# Shaping a minibinder for a universal stress protein

The starting design is an 89-residue minibinder that sits against its target with two helices and a strand. The target is a universal stress protein from a bacterium of the candidate phyla.

Target sequence: MPSKRKKTSDVRRTIQRIVHPTDFSKTADRAFRKAVEFAKQNRAELLLVHVLLRALPPPSLWRGVYDRIDAQERRVAETRLSALLARARRAKVRARTLLLSGVTYDQIVQVAESMRAGLIVMGSHGRTGLSKLLLGSVAERVSGLAPCPVLIVGSRKGRKR

Starting design: MEKKVFEKEEKDFKIIIYYDDEEEMYRIIIKRKKKIKEEKMEKILEKILKIIKNVFKKRGEDYIKVLSFLVRNFLLLNEEGELIIEFYV

Predicted starting complex, target first:
């Protein structure tokens, strides 16, 4: 391989780390499978990332319920990431998991930066939100801010209607 | 096209759930009938959580994200009169 990077003589980039953010949806699973494929092709490490919503001060009026559900969400996320890790390892891909907390797109971008990822592979749909409060998609925000290419994997299953 | 997959009316609230095959998304609509008194909020929230959990558990969905969103935003139901959640599977 050429020793000179970023020259026009070799436009192919080496991808050593791939970030796969997941919300454990079906679309995210399609993106996971594509991420594993790319990790194999590039002999890259796969970083499986889930971002828990930033904790607001818990509401006093239902604090006990809030604490119970918050703890359950963390446990479920850990279990789901462990399962994805096992699937990646069965495909002979080096992988590890990162469970983060905060603003989803921001945490994804920060991980890609700090880990010097060469690619992000994520689903096109992966939000839970209020219809009255329309927020931009995580995929759109990540695509605009990421320090590396972003491969968006769509749901396409019901596309014909 | 989304189709209704669940509907339940309770004393204090109504829940309607649609599923859109094309988007692979549930739309969950929760409507209160009248403003919920502070001393009743936790009990009503528990009832809503149980109903939603049972619906999604029966359908094999990972319901924790919906419950998490609801406990974080439950005040909006009281303030706005309804809460609409879009849950992509």
């Amino acid at each position: 391989m050429p020793s000179k990077r970023k020259k026009t003589s070799d436009v192919r980039r080496t991808i050593q780390r791939i970030v796969h953010p997941t919300d454990f949806s079906k679309t995210a699973d399609r993106a996971f499978r594509k991420a594993v494929e790319f990790a194999k092709q590039n002999r890259a490490e796969l970083l499986l990332v889930h971002v828990l919503l930033r904790a607001l001060p818990p509401p006093s009026l239902w604090r006990g319920v809030y604490d119970r559900i918050d703890a359950q969400e963390r446990r479920v996320a850990e279990t789901r990431l462990s399962a994805l890790l096992a699937r990646a390892r069965r495909a002979k891909v080096r992988a590890r998991t990162l469970l983060l907390s905060g603003v989803t797109y921001d945490q994804i971008v920060q991980v890609a930066e700090s880990m010097r990822a060469g690619l992000i592979v994520m689903g096109s749909h992966g939000r839970t939100g209020l219809s009255k409060l329309l927020l931009g998609s995580v995929a759109e925000r990540v695509s605009g801010l990421a320090p590396c290419p972003v491969l968006i994997v769509g749901s396409r299953k019901g596309r014909k209607r | 096209m989304e189709k209704k997959v669940f509907e339940k009316e309770e004393k204090d609230f109504k829940i309607i759930i649609y599923y859109d095959d094309e988007e692979e998304m549930y739309r969950i609509i929760i409507k209160r009938k009248k403003k919920i008194k502070e001393e009743k909020m936790e009990k009503i929230l528990e009832k809503i959580l149980k109903i939603i959990k049972n619906v999604f558990k029966k359908r094999g969905e990972d319901y924790i994200k919906v419950l998490s969103f609801l406990v974080r935003n439950f005040l909006l139901l009281n303030e706005e009169g309804e809460l609409i959640i879009e849950f992509y599977v």

Helix 1 of the binder lies against target L61, W62 and V65. Helix 2 runs along a target helix bearing Y66, I69 and E73, and strand 4 forms backbone hydrogen bonds with target G129 and S131. Every structure and binding effect described here is predicted by computation, not measured.

Each step makes one or more swaps in the template, meaning the best design so far, and is compared with it. Residues belong to the binder unless marked as the target's.

## The loop before helix 2 and the surface around strand 4

Q: Is predicted binding gained or reduced with Y63F?

A: Reduced, by a lot. Y63, in the loop before helix 2, only grazes target Q72. Phenylalanine keeps the ring and drops the hydroxyl, yet the variant cannot be placed on the target with confidence. So faint a contact does not explain the loss. The starting design remains the template.

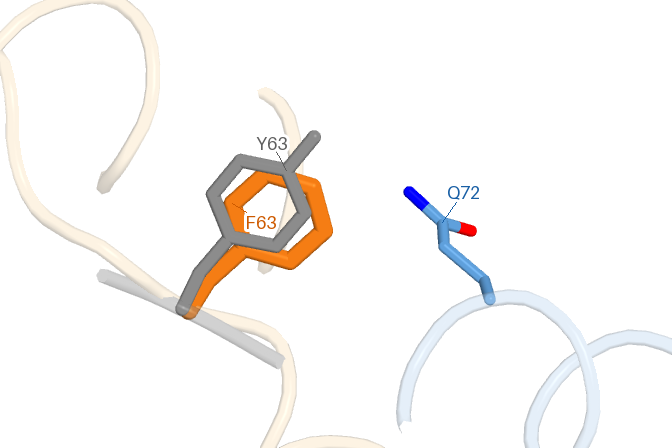
Y63F beside target Q72, with the old side chain in gray, the new one in orange and the target in blue. The close-ups each come from a single predicted structure, whose polar contacts are dashed; the text counts only contacts that most of the models share.

Q: Is the variant with L76E and E86K predicted to bind worse than the template?

A: No, it is better. On helix 2, L76 hardly reaches target L130, whereas E76 forms a salt bridge with target K132. On strand 4, K86 keeps the backbone hydrogen bond to target G129 and rests against target S131, to which E86 was hydrogen-bonded.

Elsewhere, E24 gains a salt bridge with target K26, as does D62 with target R127. K65 trades its hydrogen bond to the backbone of target D23 for one to target H50, and S68 loses its packing against target E73. Better charge pairing may underlie the gain, but neither swap can be credited alone. Both enter the template.

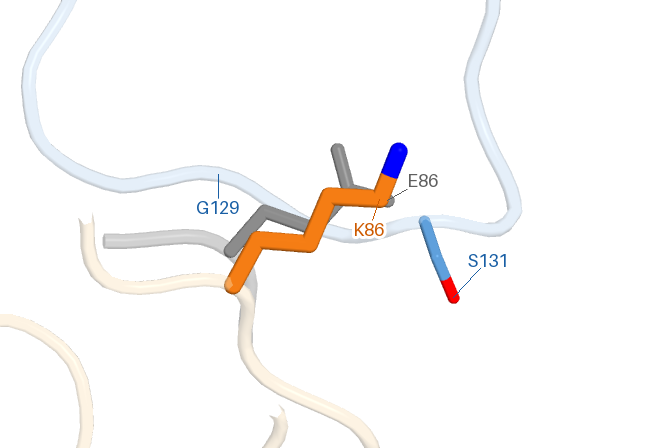
E86K with target G129 and S131.

## Helix 1 and strand 3

Q: Predicted gain, loss or no change from M41T?

A: A large loss. M41 on helix 1 lies against target L61 and W62, and threonine reaches only the tryptophan. A short, polar side chain probably covers this hydrophobic patch poorly, and its branching near the backbone suits a helix less well. M41 stays.

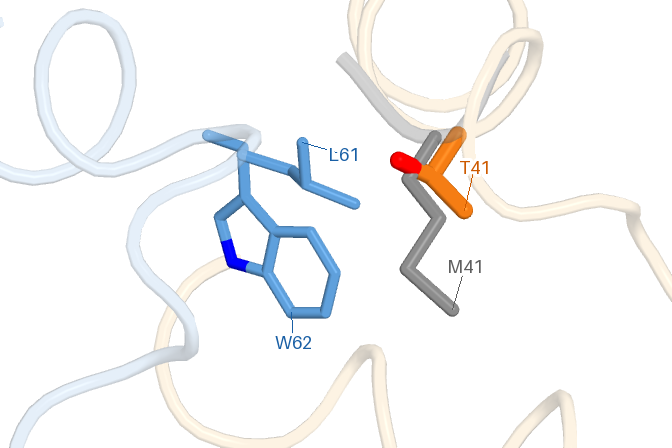
M41T with target L61 and W62.

Q: What's the computed binding verdict on E24Q?

A: Unfavorable: weaker binding. E24 on strand 3 forms a salt bridge with target K26. Glutamine is similar in size but neutral, and only brushes that lysine, which suggests that the negative charge is what counts. The template keeps E24.

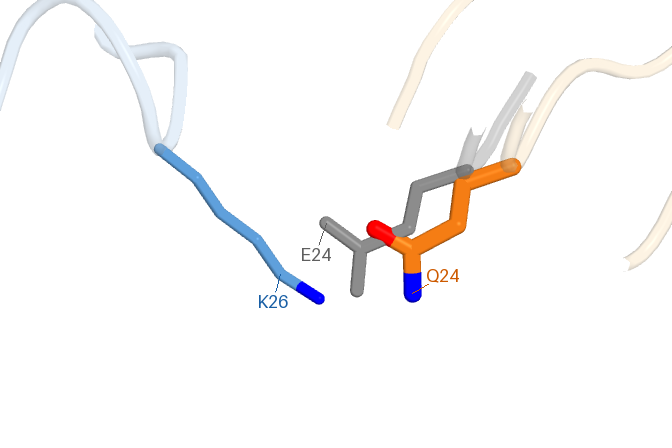
E24Q beside target K26.

## The tip of strand 4 and position 76

Q: Is modelled binding gained or reduced with Y88E?

A: Greatly reduced. Y88 on strand 4 nestles against target H125 and R127, and its backbone hydrogen-bonds to that arginine. Glutamate gives all this up for glancing contact with target S25, T27 and G126. K86 also loses its packing against target S131, and V89 against target K26. The ring appears to help seat this whole end of the strand, and the swap is dropped.

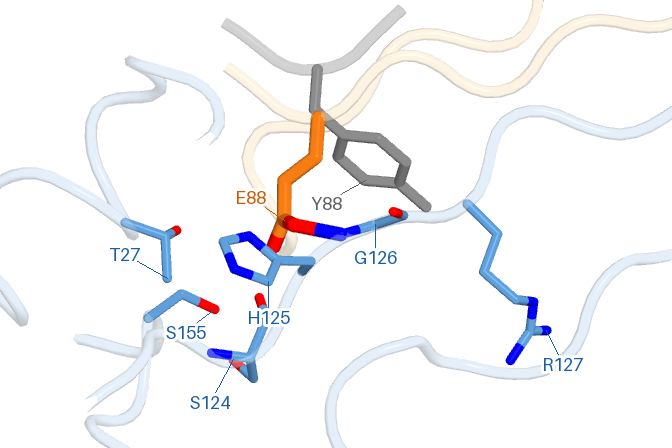
Y88E among target T27, H125, G126 and R127.

Q: Is the Y88R variant expected to bind worse than the template?

A: Yes, much worse. Arginine preserves the contact with target H125 and the backbone pairing with target R127, but loses the packing and additional hydrogen bonding that Y88 has with the latter. K86 again comes away from target S131, while N73 picks up contact with target L130. Since either charge does badly here, the site probably prefers a flat, neutral ring. Y88 stays.

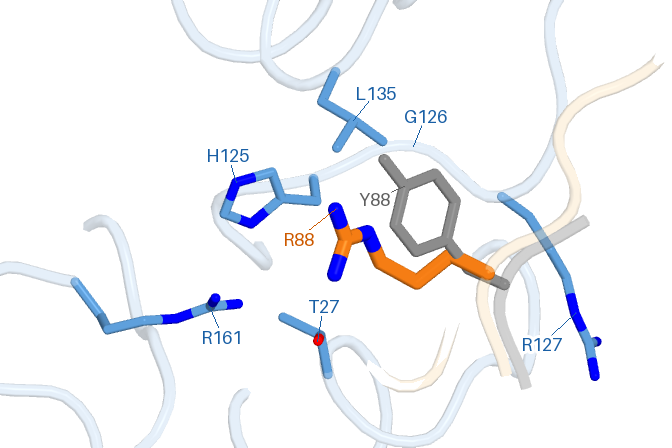
Y88R among target H125, G126, R127 and L135.

Q: Gain, loss or no change in predicted binding from E76Q together with V89W?

A: A large loss. Q76 on helix 2 gives up the salt bridge with target K132 and only skims target L130. At the chain's end, W89 leans on target K26 as valine does. Nearby, F87 loses contact with target T128, and Y88 loses both its packing against target H125 and a hydrogen bond to target R127. The missing charge, a bulky tryptophan disturbing the strand, or both could be responsible. Neither swap is kept.

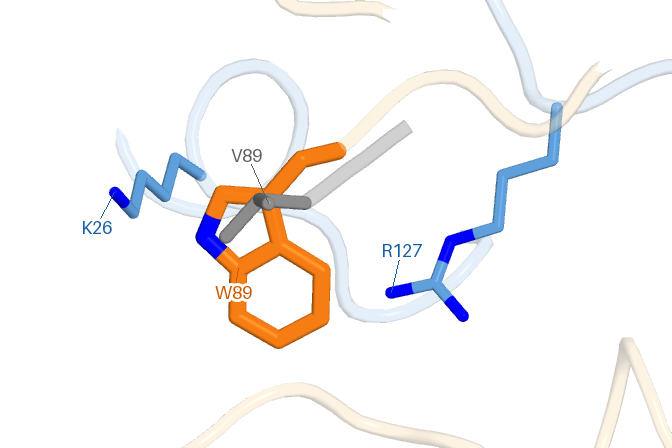
V89W with target K26 and R127.

## Helix 2 against the target helix

Q: What's the predicted binding verdict on I64S?

A: Unfavorable: much weaker binding. I64, early in helix 2, fits against target Q72, E73 and V76. Serine reaches only the valine, and new packing between D62 and target R80 does not make up for it. The site seems to need nonpolar bulk, which can also cover the carbon stems of polar side chains. I64 stays.

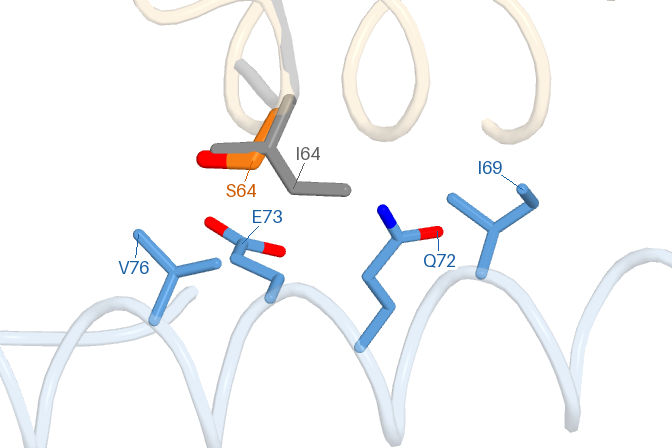
I64S with target I69, Q72, E73 and V76.

Q: Is computed binding gained or reduced with S68A?

A: Reduced. S68, in the middle of helix 2, hydrogen-bonds to target E73. Alanine has no hydroxyl and makes only slight contact with target I69 and E73. Farther off, the salt bridge from E24 to target K26 and a hydrogen bond from Y88 to target R127 also go. The target glutamate probably benefits from a polar partner here, and the template keeps S68.

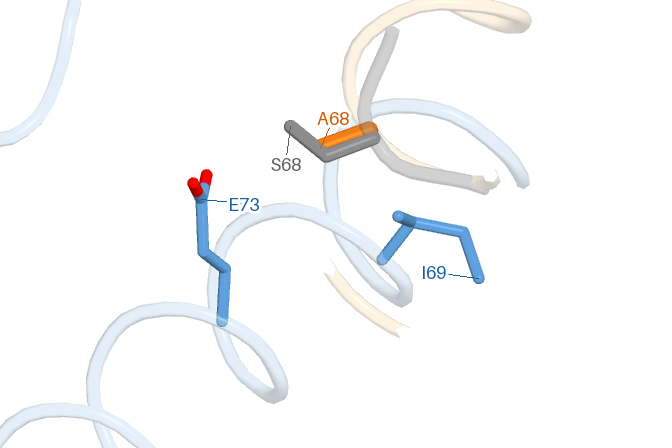
S68A beside target I69 and E73.

Q: Is the I64L variant predicted to bind worse than the template?

A: Yes, it is worse. Leucine meets target Q72, E73 and V76 just as isoleucine does, so the local contacts do not explain the result. F69 gains contact with target L53, but L45 parts from target V65, L75 parts from target W62, and Y88 loses a hydrogen bond to target R127. The different branching may shift how the binder sits. Leucine costs less than serine, suggesting that both bulk and shape matter. I64 is retained.

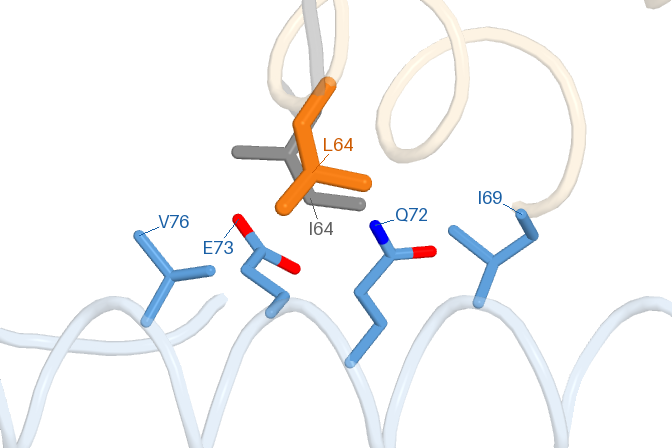
I64L with target I69, Q72, E73 and V76.

## The loop at position 62

Q: Predicted gain, loss or no change from D62E?

A: A large loss. D62, in the loop before helix 2, forms salt bridges with target R80 and R127. Glutamate carries the same charge one carbon farther out, yet no reliable placement of the binder emerges. Charge alone appears insufficient, and the reach of aspartate may matter too. The swap is dropped.

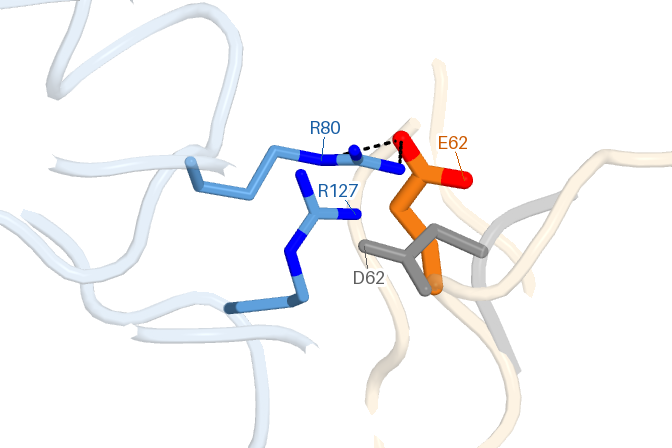
D62E with target R80 and R127.

Q: What's the modelled binding verdict on D62G?

A: Unfavorable: far weaker binding. Glycine removes the carboxylate that pairs with target R80 and R127, and may loosen the loop. Again the binder's position is too uncertain for new contacts to be read. Together, these swaps suggest a specific need for a short acidic side chain. D62 stays.

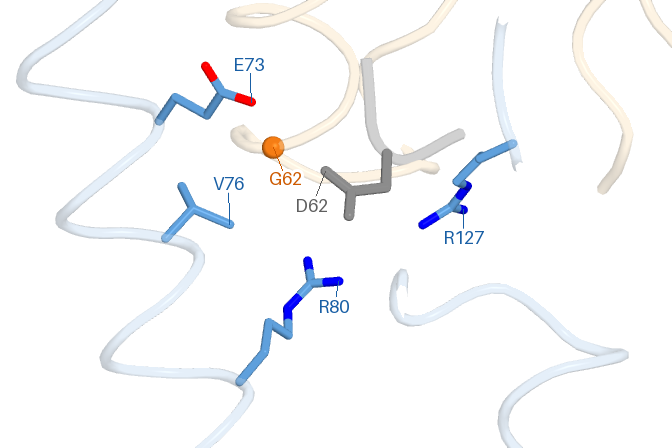
D62G laid onto the template's pose, with target E73, V76, R80 and R127.

## The nonpolar faces of the helices

Q: Is predicted binding gained or reduced with M41L?

A: Reduced. Leucine on helix 1 keeps methionine's contact with target W62 but, like threonine, misses target L61. Elsewhere, K65 gains packing against target E73. Being nonpolar and comfortable in a helix may be why leucine costs less than threonine, but spanning the patch seems to take methionine's length. M41 remains.

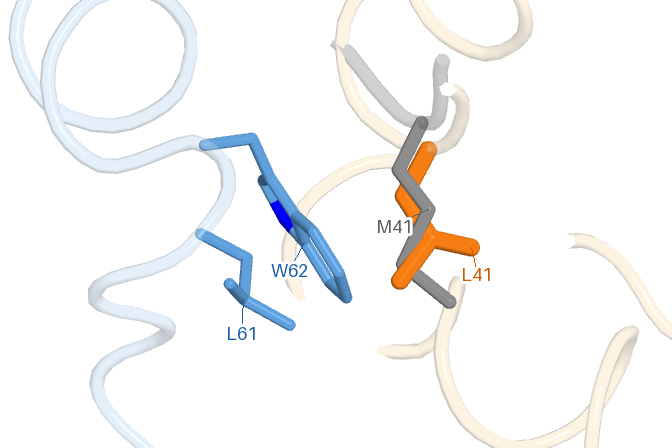
M41L with target L61 and W62.

Q: Is the L67V variant expected to bind worse than the template?

A: Yes, it is worse. Either side chain on helix 2 touches target I69. With valine, however, D62 loses its salt bridge to target R127 while settling against target R80, and Y88 loses contact with target H125. A shorter residue less suited to a helix may alter the fit, though the local contact does not show how. L67 stays.

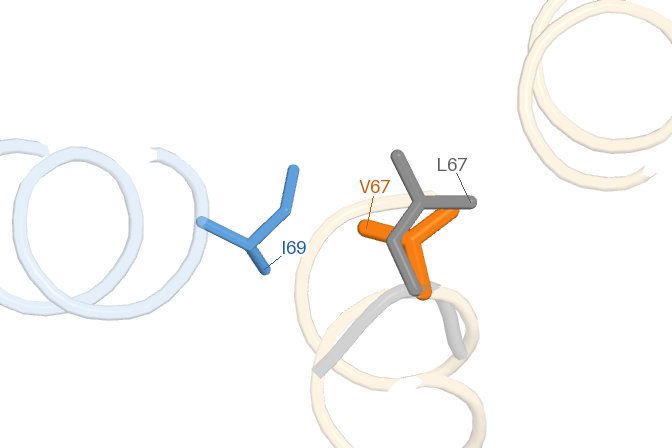
L67V beside target I69.

## Strand 4 and helix 2

Q: Computed gain, loss or no change in binding from F87H?

A: A gain. F87 on strand 4 rests against target R127 and T128. Histidine keeps a ring against the arginine and hydrogen-bonds to the threonine. S68 also regains its packing against target E73, while L75 loses contact with target W62. A ring that can hydrogen-bond probably suits this polar stretch better than a purely nonpolar one. F87H joins the template.

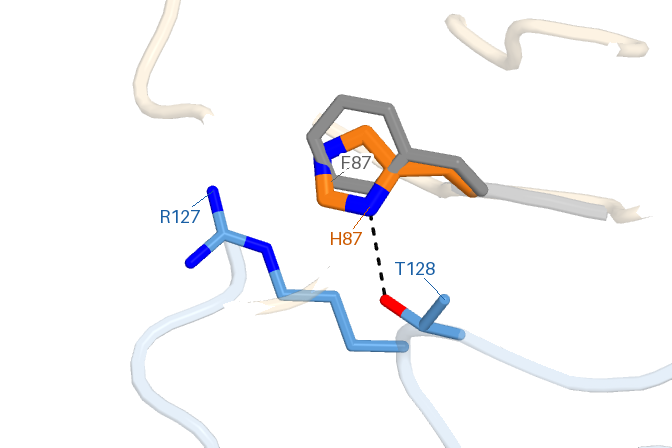
F87H with target R127 and T128.

Q: What's the predicted binding verdict on V71A?

A: Unfavorable: much weaker binding. V71 on helix 2 presses against target Y66 and I69, and its backbone hydrogen-bonds to target W62. Alanine keeps only the backbone bond, probably leaving a gap in the hydrophobic packing. Nearby, K65 takes over from S68 in packing against target E73. V71 is kept.

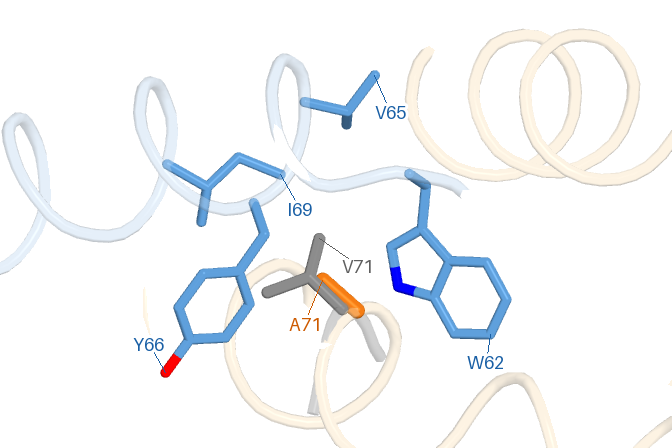
V71A among target W62, V65, Y66 and I69.

Q: Is modelled binding gained or reduced with K65Q?

A: Gained. In the template, K65 on helix 2 has a hydrogen bond to target H50 and a salt bridge with target E73. Glutamine exchanges these for hydrogen bonds to the backbone of target D23 and to target R127. Its neutral amide can both donate and accept, and likely sits more comfortably beside an arginine than a positive lysine does. K65Q is carried forward.

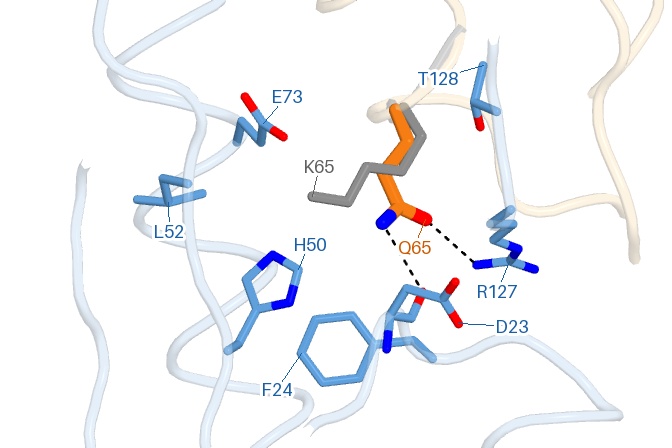
K65Q among target D23, H50, E73 and R127.

## The whole interface

The best design carries K65Q, L76E, E86K and F87H. It is predicted to bind far better than the starting design, and its interface is modelled with confidence.

Final design: MEKKVFEKEEKDFKIIIYYDDEEEMYRIIIKRKKKIKEEKMEKILEKILKIIKNVFKKRGEDYIQVLSFLVRNFLELNEEGELIIKHYV

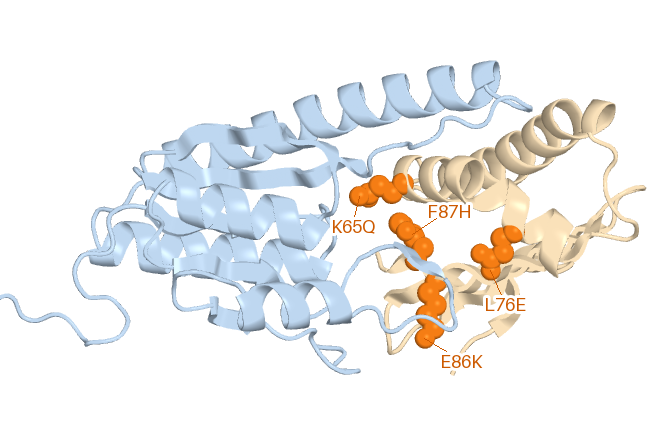
The final complex, with the target in pale blue, the binder in pale orange and the side chains that differ from the start as orange spheres.

Along the target surface from L61 to V76, the predictions favor nonpolar binder side chains of a particular size and shape: a long methionine at 41, isoleucine at 64, leucine at 67 and valine at 71. Among them, the hydroxyl of S68 is favored as a partner for target E73.

Facing the target's basic residues, the predictions favor acids: E24 for target K26, and the short D62 for target R80 and R127. The case for E76 is less certain, because it is never changed alone, and in the final model it lies against target L130 without the salt bridge to target K132.

Around target R127 and T128, they favor the hydrogen-bonding side chains of Q65 and H87, along with the ring of Y88 and the backbone pairing of strand 4.

The changes they disfavor are shrinking the nonpolar side chains, putting a charge at 88, and removing the charge at 24 or 62. Even similar residues call for caution, since Y63F, D62E, I64L and M41L all weaken predicted binding.